Biochemist: This site on TonB, an energy transducer from Prevotellaceae, mixes greasy side chains with amides, charges and exposed backbone. How does an antibody Fv cover the former without stranding the latter?

The target: MRTITTTSSQGKSLDEVEVISKDAIAPKFMGNQDFGAFLMWIGNHLEYPSGHENEDARVVVAFTISNEGTITDIQILQEPSNPQFGQQVVKLLKQCPRWAPGRLASGKPTDIRYTLPIRFSKTRK

The starting Fv: VH: EVQLVESGGGLVQPGGSLRLSCAASGYTVTVRAMHWVRQAPGKGLEWVGYNYPVFDLTNYNEKFKGRFTISSDKSKNTAYLQMNSLRAEDTAVYYCSRKKGLEGLAYWGQGTLVTVSS VL: DIQMTQSPSSLSASVGDRVTITCRASQAYSNNVAWYQQKPGKAPKLLIYSASNLHTGVPSRFSGSGSGTDFTLTISSLQPEDFATYYCQENSNFPLTFGQGTKVEIK

Modelled complex:
């Protein structure tokens, strides 16, 4: 599994009435876990679509961690011609546990948008 | 049709070792997560761990503290549970089960009994 | 770790009764709760996943509900073949954990 770490500058919608601050707080997976724990969770539960287990595939997905700590606005940006790989990614993200939301320096919860490449690649054994 | 068949259970003395096999058919064992669950006589279900070879992932219930190893062999389409330093409390029926993503443990073998006794 | 606590540990009911089994999770972040049925001498069988979704082939008298910490398995009209032990499980956060089980006896 490959990961791309996203920052508040990728697809993030900021509240225009807030004072701009450098100290924004990233969302936390399951309340207190970092983005790496979320990536591990994806890897632990992601499945090949049935009948396509011998294929390599790459899916680029965008999604929002909402100000309520849920995944919303899931969008497949790139996928193979077989849509089942993207469907597996969407299915998994819809079952994601809750997050502690991202916060502006003021402490106000905010939406944060991520773009994440996900690779279906088999171990060579 | 997905089928799982455990084998390798039996009687073993405390401190001994035993390797359980889970022969899979109807799919390639290395492309799905395989879990092991045990059940002591008259007791509930206890998760042992899993192996998910395609993503090179393995996790164990900490209770077993390096005594158990889960692996698979693609050429035989078989998952394994290697158990070392066995104790009487390891006496149980051991199941392999294929987890279907977040739908849970959808496919189960029939179980194989391990008895650890002097 | 997420611990799952089931109640009751056992119950007796008549054919046709509505039976309710509850399961409490130690943390509120995940609704990835499965329910299993196990008959004596047999492997467990998946009934419900994601708290409320019926697994393929499971009779519609079984249903699941709940979110956060409180989850429920309901059998709307108990049948003789429903004599079994039922387990809940949180299945997305490792280590995976089962409830201690609820034995349902039919009079």
């Amino acid at each position: 599994m490959r990961t791309i770490t996203t920052t508040s500058s990728q697809g993030k919608s900021l509240d225009e009435v807030e004072v701009i601050s450098k100290d924004a707080i990233a969302p936390k997976f399951m309340g207190n876990q970092d983005f790496g724990a979320f990536l591990m969770w994806i890897g632990n539960h992601l499945e090949y679509p049935s009948g396509h287990e011998n294929e390599d595939a790459r899916v680029v997905v965008a999604f929002t961690i909402s100000n309520e700590g849920t995944i919303t606005d899931i969008q497949i940006l790139q996928e193979p011609s077989n849509p089942q790989f993207g469907q597996q990614v969407v299915k998994l993200l819809k079952q994601c546990p809750r997050w502690a939301p991202g916060r502006l320096a003021s402490g106000k919860p905010t939406d944060i948008r991520y773009t994440l490449p996900i690779r279906f690649s088999k171990t060579r054994k | 049709e997905v089928q799982l068949v455990e084998s390798g259970g039996g009687l073993v003395q405390p401190g001994g070792s035993l390797r359980l096999s889970c022969a899979a058919s109807g799919y390639t064992v290395t492309v799905r997560a395989m879990h092991w669950v045990r059940q002591a006589p008259g007791k509930g279900l206890e998760w042992v761990g899993y192996n998910y070879p395609v993503f090179d992932l393995t996790n164990y219930n900490e209770k077993f503290k390096g005594r158990f190893t889960i692996s698979s062999d693609k050429s035989k389409n078989t998952a394994y549970l290697q158990m070392n330093s066995l104790r009487a409390e390891d006496t149980a029926v051991y199941y392999c089960s294929r987890k279907k993503g977040l739908e849970g443990l959808a496919y189960w073998g029939q179980g194989t009994l391990v008895t650890v006794s002097s | 770790d997420i611990q799952m606590t089931q109640s009751p540990s056992s119950l007796s009911a008549s054919v046709g009764d509505r039976v309710t089994i509850t399961c409490r999770a130690s943390q509120a972040y995940s609704n990835n709760v499965a329910w299993y049925q196990q008959k004596p001498g047999k492997a467990p069988k998946l009934l419900i996943y994601s708290a409320s979704n019926l697994h393929t082939g499971v009779p519609s008298r079984f249903s699941g509900s709940g979110s956060g910490t409180d989850f429920t398995l309901t059998i709307s009209s108990l049948q003789p073949e429903d004599f079994a032990t039922y387990y809940c499980q949180e299945n997305s956060n490792f280590p995976l954990t089962f409830g201690q089980g609820t034995k349902v006896e039919i009079k």

Structural biologist: By matching chemistry locally. All structures and binding effects here are computed, and none has been tested experimentally. Numbering is sequential along each chain; antibody residues are marked heavy or light, and the rest are the target's. Each variant is compared with the best design so far, the parent sequence.

Biochemist: Take heavy Y50W, L57F and K99R with light F94P. What do the original residues touch?

Structural biologist: Heavy Y50 hydrogen-bonds to N44, heavy L57 and light F94 lie against it, and heavy K99 bonds to H45. The variant is a far poorer predicted binder, with no reliable pose. Reshaping so much around N44 may crowd that helix.

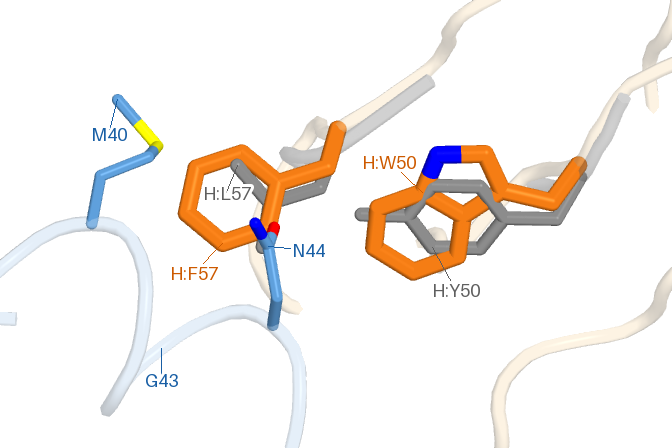
Heavy L57F and Y50W overlaid on the parent pose near M40, G43 and N44, with old side chains gray, new ones orange and target residues blue. Here and below, any dashes link polar atoms that lie close in one sampled model; the text counts only contacts that most of the models share.

Biochemist: What about heavy R32Y with light S92A?

Structural biologist: Heavy R32, in CDR-H1, forms a salt bridge with E53 and bonds to Y48's backbone; light S92 reaches W41 and H45 through its backbone. The calculation strongly disfavors the pair and leaves the docking uncertain. Alanine keeps those backbone groups, so I suspect the lost charge.

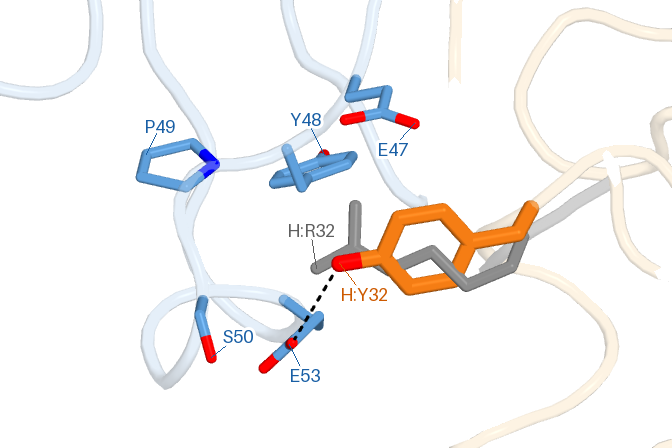
Heavy R32Y beside E47, Y48 and E53.

Biochemist: And heavy R32F with heavy V54P?

Structural biologist: Besides that arginine, this replaces a CDR-H2 valine resting on Y48. It ranks far lower, without a trustworthy pose. Phenylalanine cannot pair with E53, and proline may distort the loop.

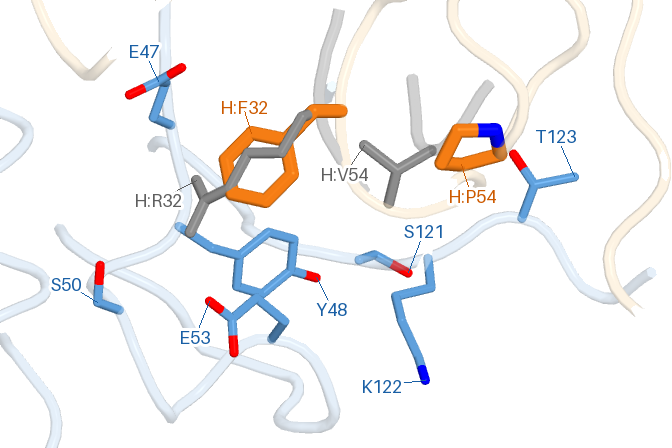
Heavy R32F and V54P overlaid on the parent pose near Y48, E53 and K122.

Biochemist: How do heavy D56F and light Y29F fare?

Structural biologist: Heavy D56 has no steady partner. Light Y29, in CDR-L1, covers M30, G31 and R98, bonding backbone to backbone with R98. I expect a much weaker binder, as the model finds no convincing fit. The contacts don't explain it, since phenylalanine could preserve those of light Y29.

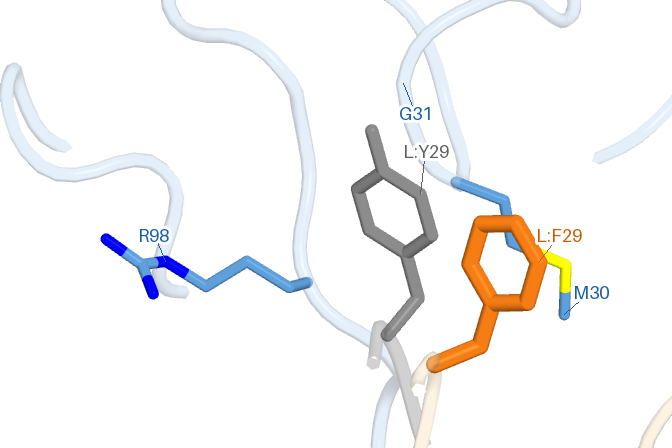
Light Y29F near M30, G31 and R98.

Biochemist: What of heavy V54Q and F55Y, neighbors in CDR-H2?

Structural biologist: The originals lean on Y48 and L46, respectively. The mutations are predicted to diminish binding sharply, and no clear pose emerges. Both add polar groups where the target may prefer hydrocarbon.

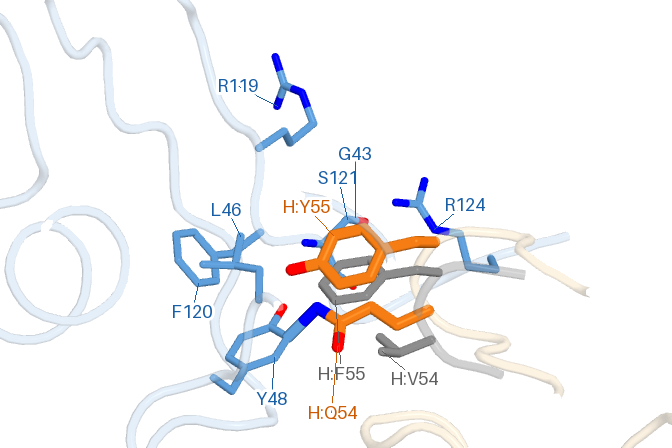
Heavy V54Q and F55Y near L46, Y48 and F120.

Biochemist: Consider heavy Y52H and K100D with light S30N and N93V.

Structural biologist: Heavy Y52 lies against N44 and bonds to L46's backbone, while heavy K100 grazes E47. Light S30 touches P97, and light N93 touches M30. This set ranks far lower, its placement unresolved. Histidine may fall short of L46, and aspartate could repel E47, but the effects are inseparable.

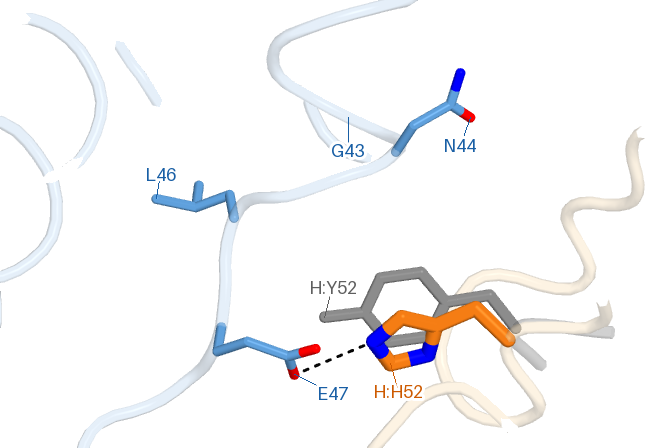
Heavy Y52H near N44, L46 and E47.

Biochemist: What happens with heavy V31Y and A106V?

Structural biologist: Heavy V31 touches only E53, and heavy A106 has no lasting contact. The pair is predicted to boost binding and becomes the parent sequence. The tyrosine spreads across Y48, E53 and K122 and hydrogen-bonds to N54. Heavy R32 gains a salt bridge to E47, while heavy E103 loses one to K91. The ring's reach is the likely benefit, though heavy V106, still away from the target, could help indirectly.

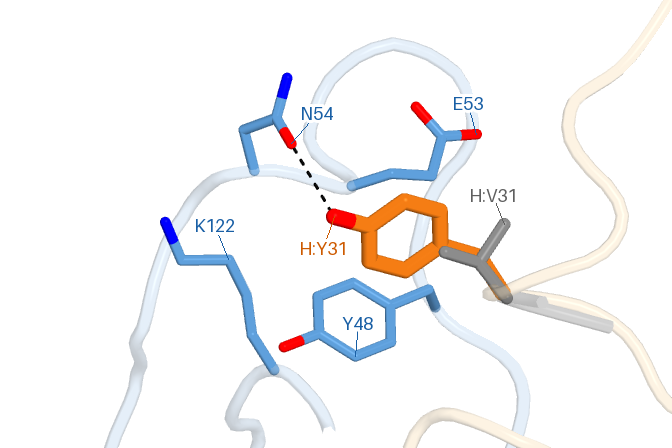
Heavy V31Y among Y48, E53, N54 and K122.

Biochemist: Suppose we make heavy L102Y and light S92R.

Structural biologist: Heavy L102, in CDR-H3, nestles among W41, H45, L92 and Q95, and the backbone of light S92 also engages W41 and H45. The calculation heavily disfavors this variant and cannot place it reliably. Two larger side chains may overfill that region.

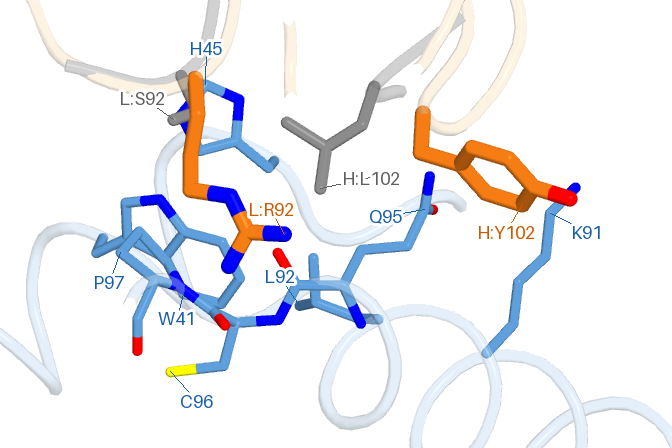
Heavy L102Y and light S92R overlaid on the parent pose near W41, H45 and Q95.

Biochemist: And heavy F55Y, this time with light S30T?

Structural biologist: Heavy F55 now spans L46 and Y48, and light S30 still meets P97. This is a far poorer predicted binder. Threonine keeps P97, but tyrosine holds L46 and loses Y48. Both variants carrying heavy F55Y fare badly, suggesting its hydroxyl is unwelcome, though neither isolates it.

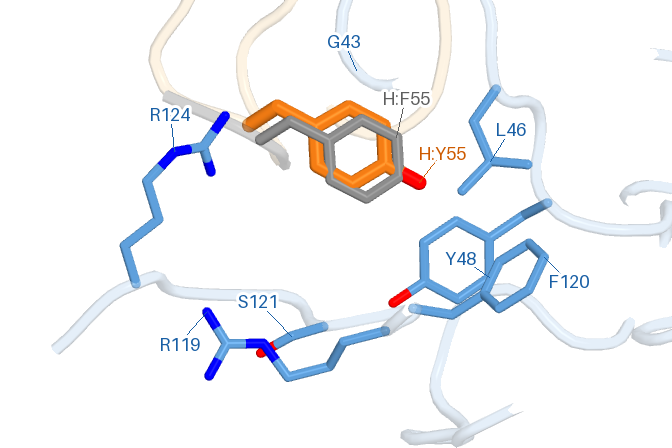
Heavy F55Y near L46, Y48 and F120.

Biochemist: What about heavy L102D with light S30R?

Structural biologist: They replace the leucine beside W41 and L92 and the serine against P97. The variant is expected to be a much weaker binder, with no dependable pose. Burying a carboxylate in greasy surroundings is probably costly, and arginine may crowd P97.

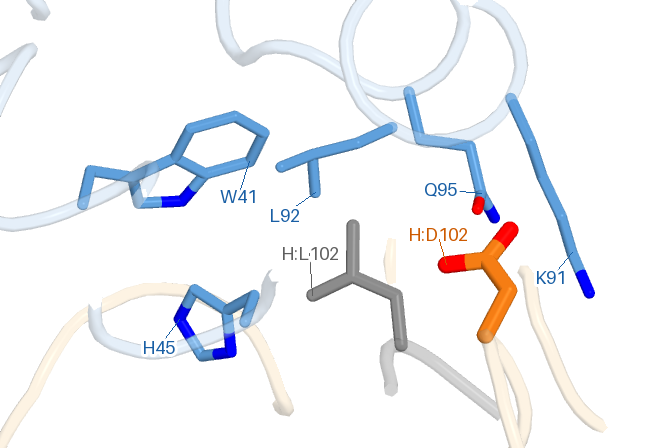
Heavy L102D overlaid on the parent pose near W41, H45 and L92.

Biochemist: How about heavy Y50N with light N93L?

Structural biologist: Heavy Y50 bonds to N44, and light N93, in CDR-L3, touches M30. This ranks higher and is carried forward. The leucine reaches both M30 and P97. Heavy N50 only brushes N44, but heavy N59 now bonds to it, heavy L57 reaches M40, and heavy E103 regains K91; light S50 loses its bond to Q95. Removing the ring may let its neighbors settle closer, or the leucine's extra coverage may matter.

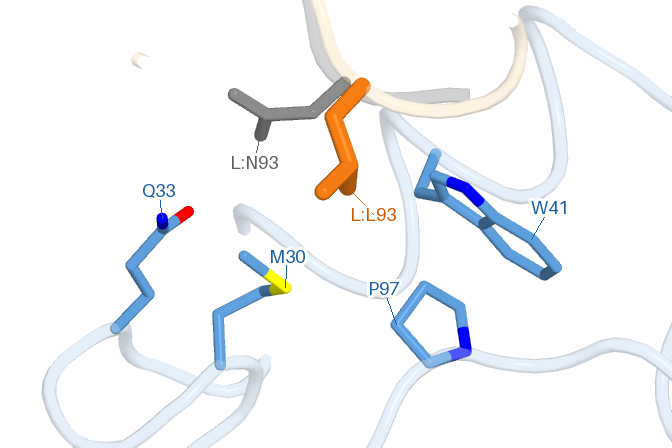
Light N93L near M30, W41 and P97.

Biochemist: Then heavy G101S with light L93P?

Structural biologist: Heavy G101 bonds to E47 through its backbone, and light L93 covers M30 and P97. The calculation strongly disfavors them, leaving the pose in doubt. Both restrict backbone geometry, which could misalign the two CDR3 loops.

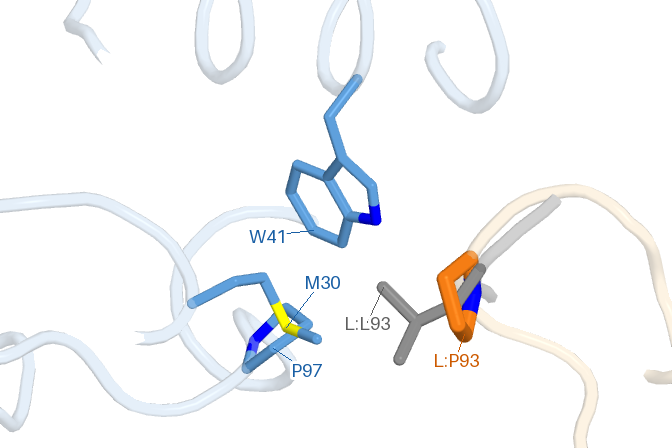
Light L93P overlaid on the parent pose near M30, W41 and P97.

Biochemist: What do heavy Y31G and R32L do?

Structural biologist: The tyrosine covers Y48, E53 and K122; the arginine pairs with E47 and E53 and holds Y48. Replacing them is predicted to diminish binding greatly, and no credible complex forms in the model. CDR-H1 presumably loses both its broad surface and its charge complementarity.

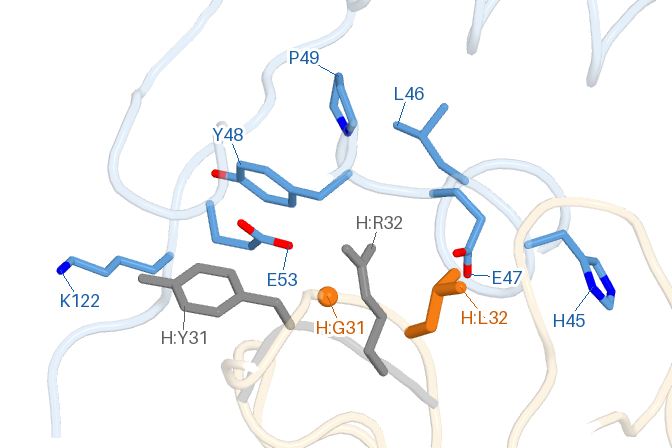
Heavy Y31G and R32L overlaid on the parent pose near E47, Y48 and E53.

Biochemist: And heavy L102Y paired with light S30V?

Structural biologist: Again the originals sit by W41, H45, L92 and Q95, and by P97. The variant ranks about level, so the parent sequence stays. Tyrosine leaves W41 and H45, lies along E47, K91, L92 and Q95, and hydrogen-bonds to Q88 and E47's backbone. Valine merely grazes M30. Heavy F55 gains F120, while heavy Y31 loses K122. Gains and losses seem to cancel. Since tyrosine can fit, light S92R becomes the likelier culprit in the earlier pairing, though the parent differed.

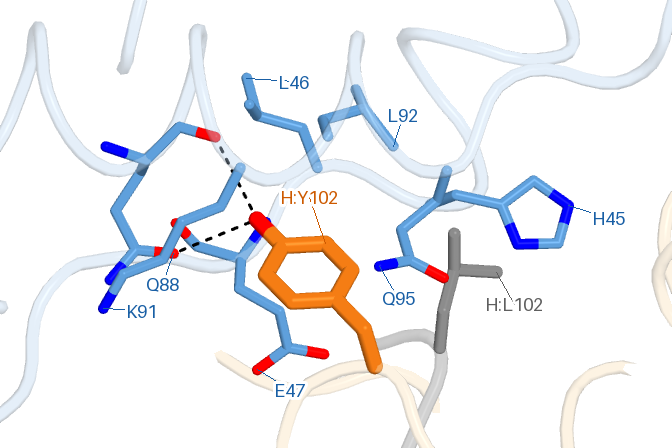
Heavy L102Y near E47, Q88, L92 and Q95.

Biochemist: What of heavy R32H with light Y29N?

Structural biologist: Heavy R32 bridges E47 and E53, and light Y29 engages M30, G31 and R98. This is a poorer predicted binder. Histidine keeps just a hydrogen bond to E53, and asparagine scarcely reaches M30. Heavy G101 loses its bond to E47, and heavy E103 sits near that like charge. Shorter side chains probably loosen both edges of the interface.

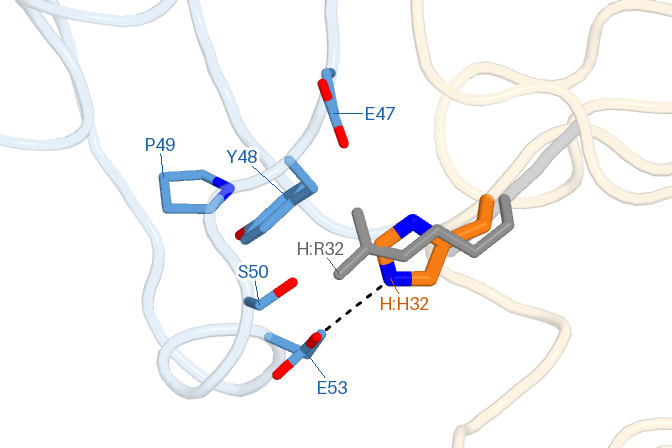
Heavy R32H near E47, Y48 and E53.

Biochemist: Take heavy A33N and L57Q with light N32H and L93N.

Structural biologist: Heavy A33 has no steady partner, and heavy L57 lies along M40, G43 and N44. Light N32 bonds to Q95's backbone, and light L93 covers M30 and P97. The calculation favors this set, making it the parent sequence. Heavy N33 bonds to N44's backbone, and heavy Q57 and N50 also bond to N44. Light H32 keeps the Q95 bond and rests against that residue, while the restored light N93 touches M30 and bonds to Q33. Heavy F55 gains F120; heavy E103 loses K91. The amide network around N44 plausibly helps, though no mutation is isolated.

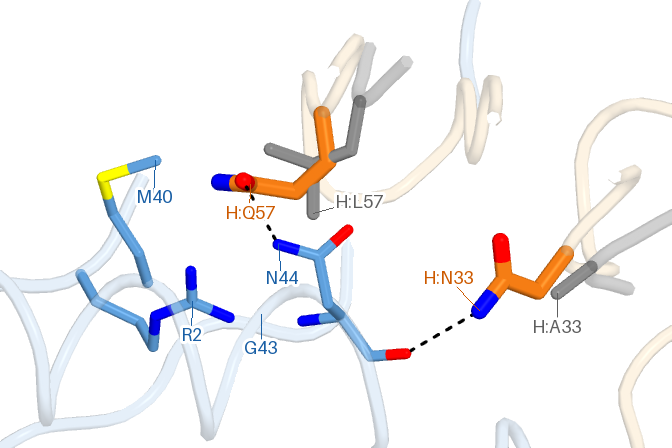
Heavy A33N and L57Q near M40, G43 and N44.

Biochemist: And heavy N33Y with heavy L102I?

Structural biologist: Heavy N33 holds N44's backbone, and heavy L102 contacts W41, H45 and Q95. The variant ranks far lower, with no settled pose. A ring may not fit beside N44, and isoleucine branches nearer the backbone than leucine, perhaps spoiling the fit against W41.

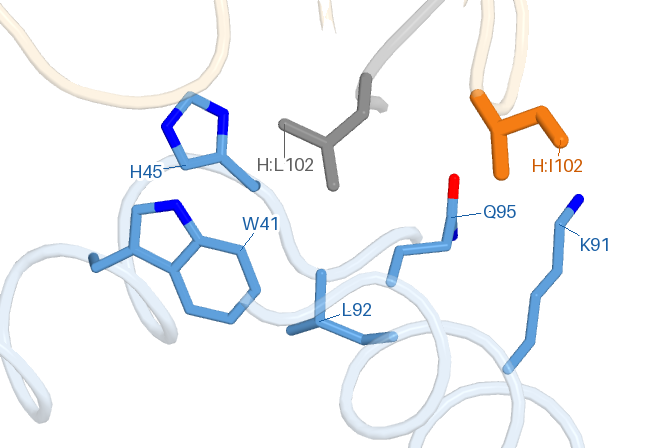
Heavy L102I overlaid on the parent pose near W41, H45 and Q95.

Biochemist: Which design comes out best overall?

Structural biologist: The one carrying heavy V31Y, A33N, Y50N, L57Q and A106V with light N32H. It is expected to be a far stronger binder than the start, and its interface is confidently modeled.

Its sequence: VH: EVQLVESGGGLVQPGGSLRLSCAASGYTVTYRNMHWVRQAPGKGLEWVGNNYPVFDQTNYNEKFKGRFTISSDKSKNTAYLQMNSLRAEDTAVYYCSRKKGLEGLVYWGQGTLVTVSS VL: DIQMTQSPSSLSASVGDRVTITCRASQAYSNHVAWYQQKPGKAPKLLIYSASNLHTGVPSRFSGSGSGTDFTLTISSLQPEDFATYYCQENSNFPLTFGQGTKVEIK

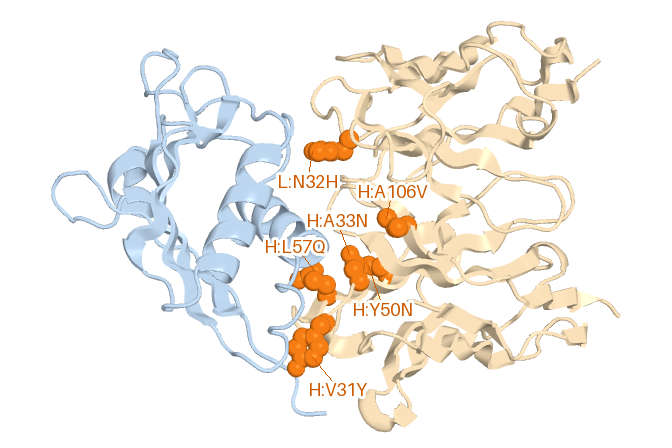
The final complex, target pale blue and binder pale orange, with side chains that differ from the start as orange spheres.

Biochemist: So what does this target want?

Structural biologist: The predictions favor amides around N44, at heavy 33, 50, 57 and 59, alongside heavy Y52 bonding to L46's backbone. They favor arginine at heavy 32 for E47 and E53, tyrosine at heavy 31 over Y48 and K122, and nonpolar heavy V54 and F55 against Y48, with the phenylalanine also reaching L46 and F120. Heavy K99 bonds to H45 and heavy G101 to E47, while leucine at heavy 102 fits W41 and H45; tyrosine there appears tolerable. Light Y29 covers M30 and R98, light H32 holds Q95, and a small light S92 presents its backbone to W41 and H45.

The calculations argue against removing the arginine, adding bulk around N44 or at light 92, putting a hydroxyl at heavy 55 or a charge at heavy 102, and introducing prolines into the contact loops. Because the mutations come in groups, each preference remains an inference.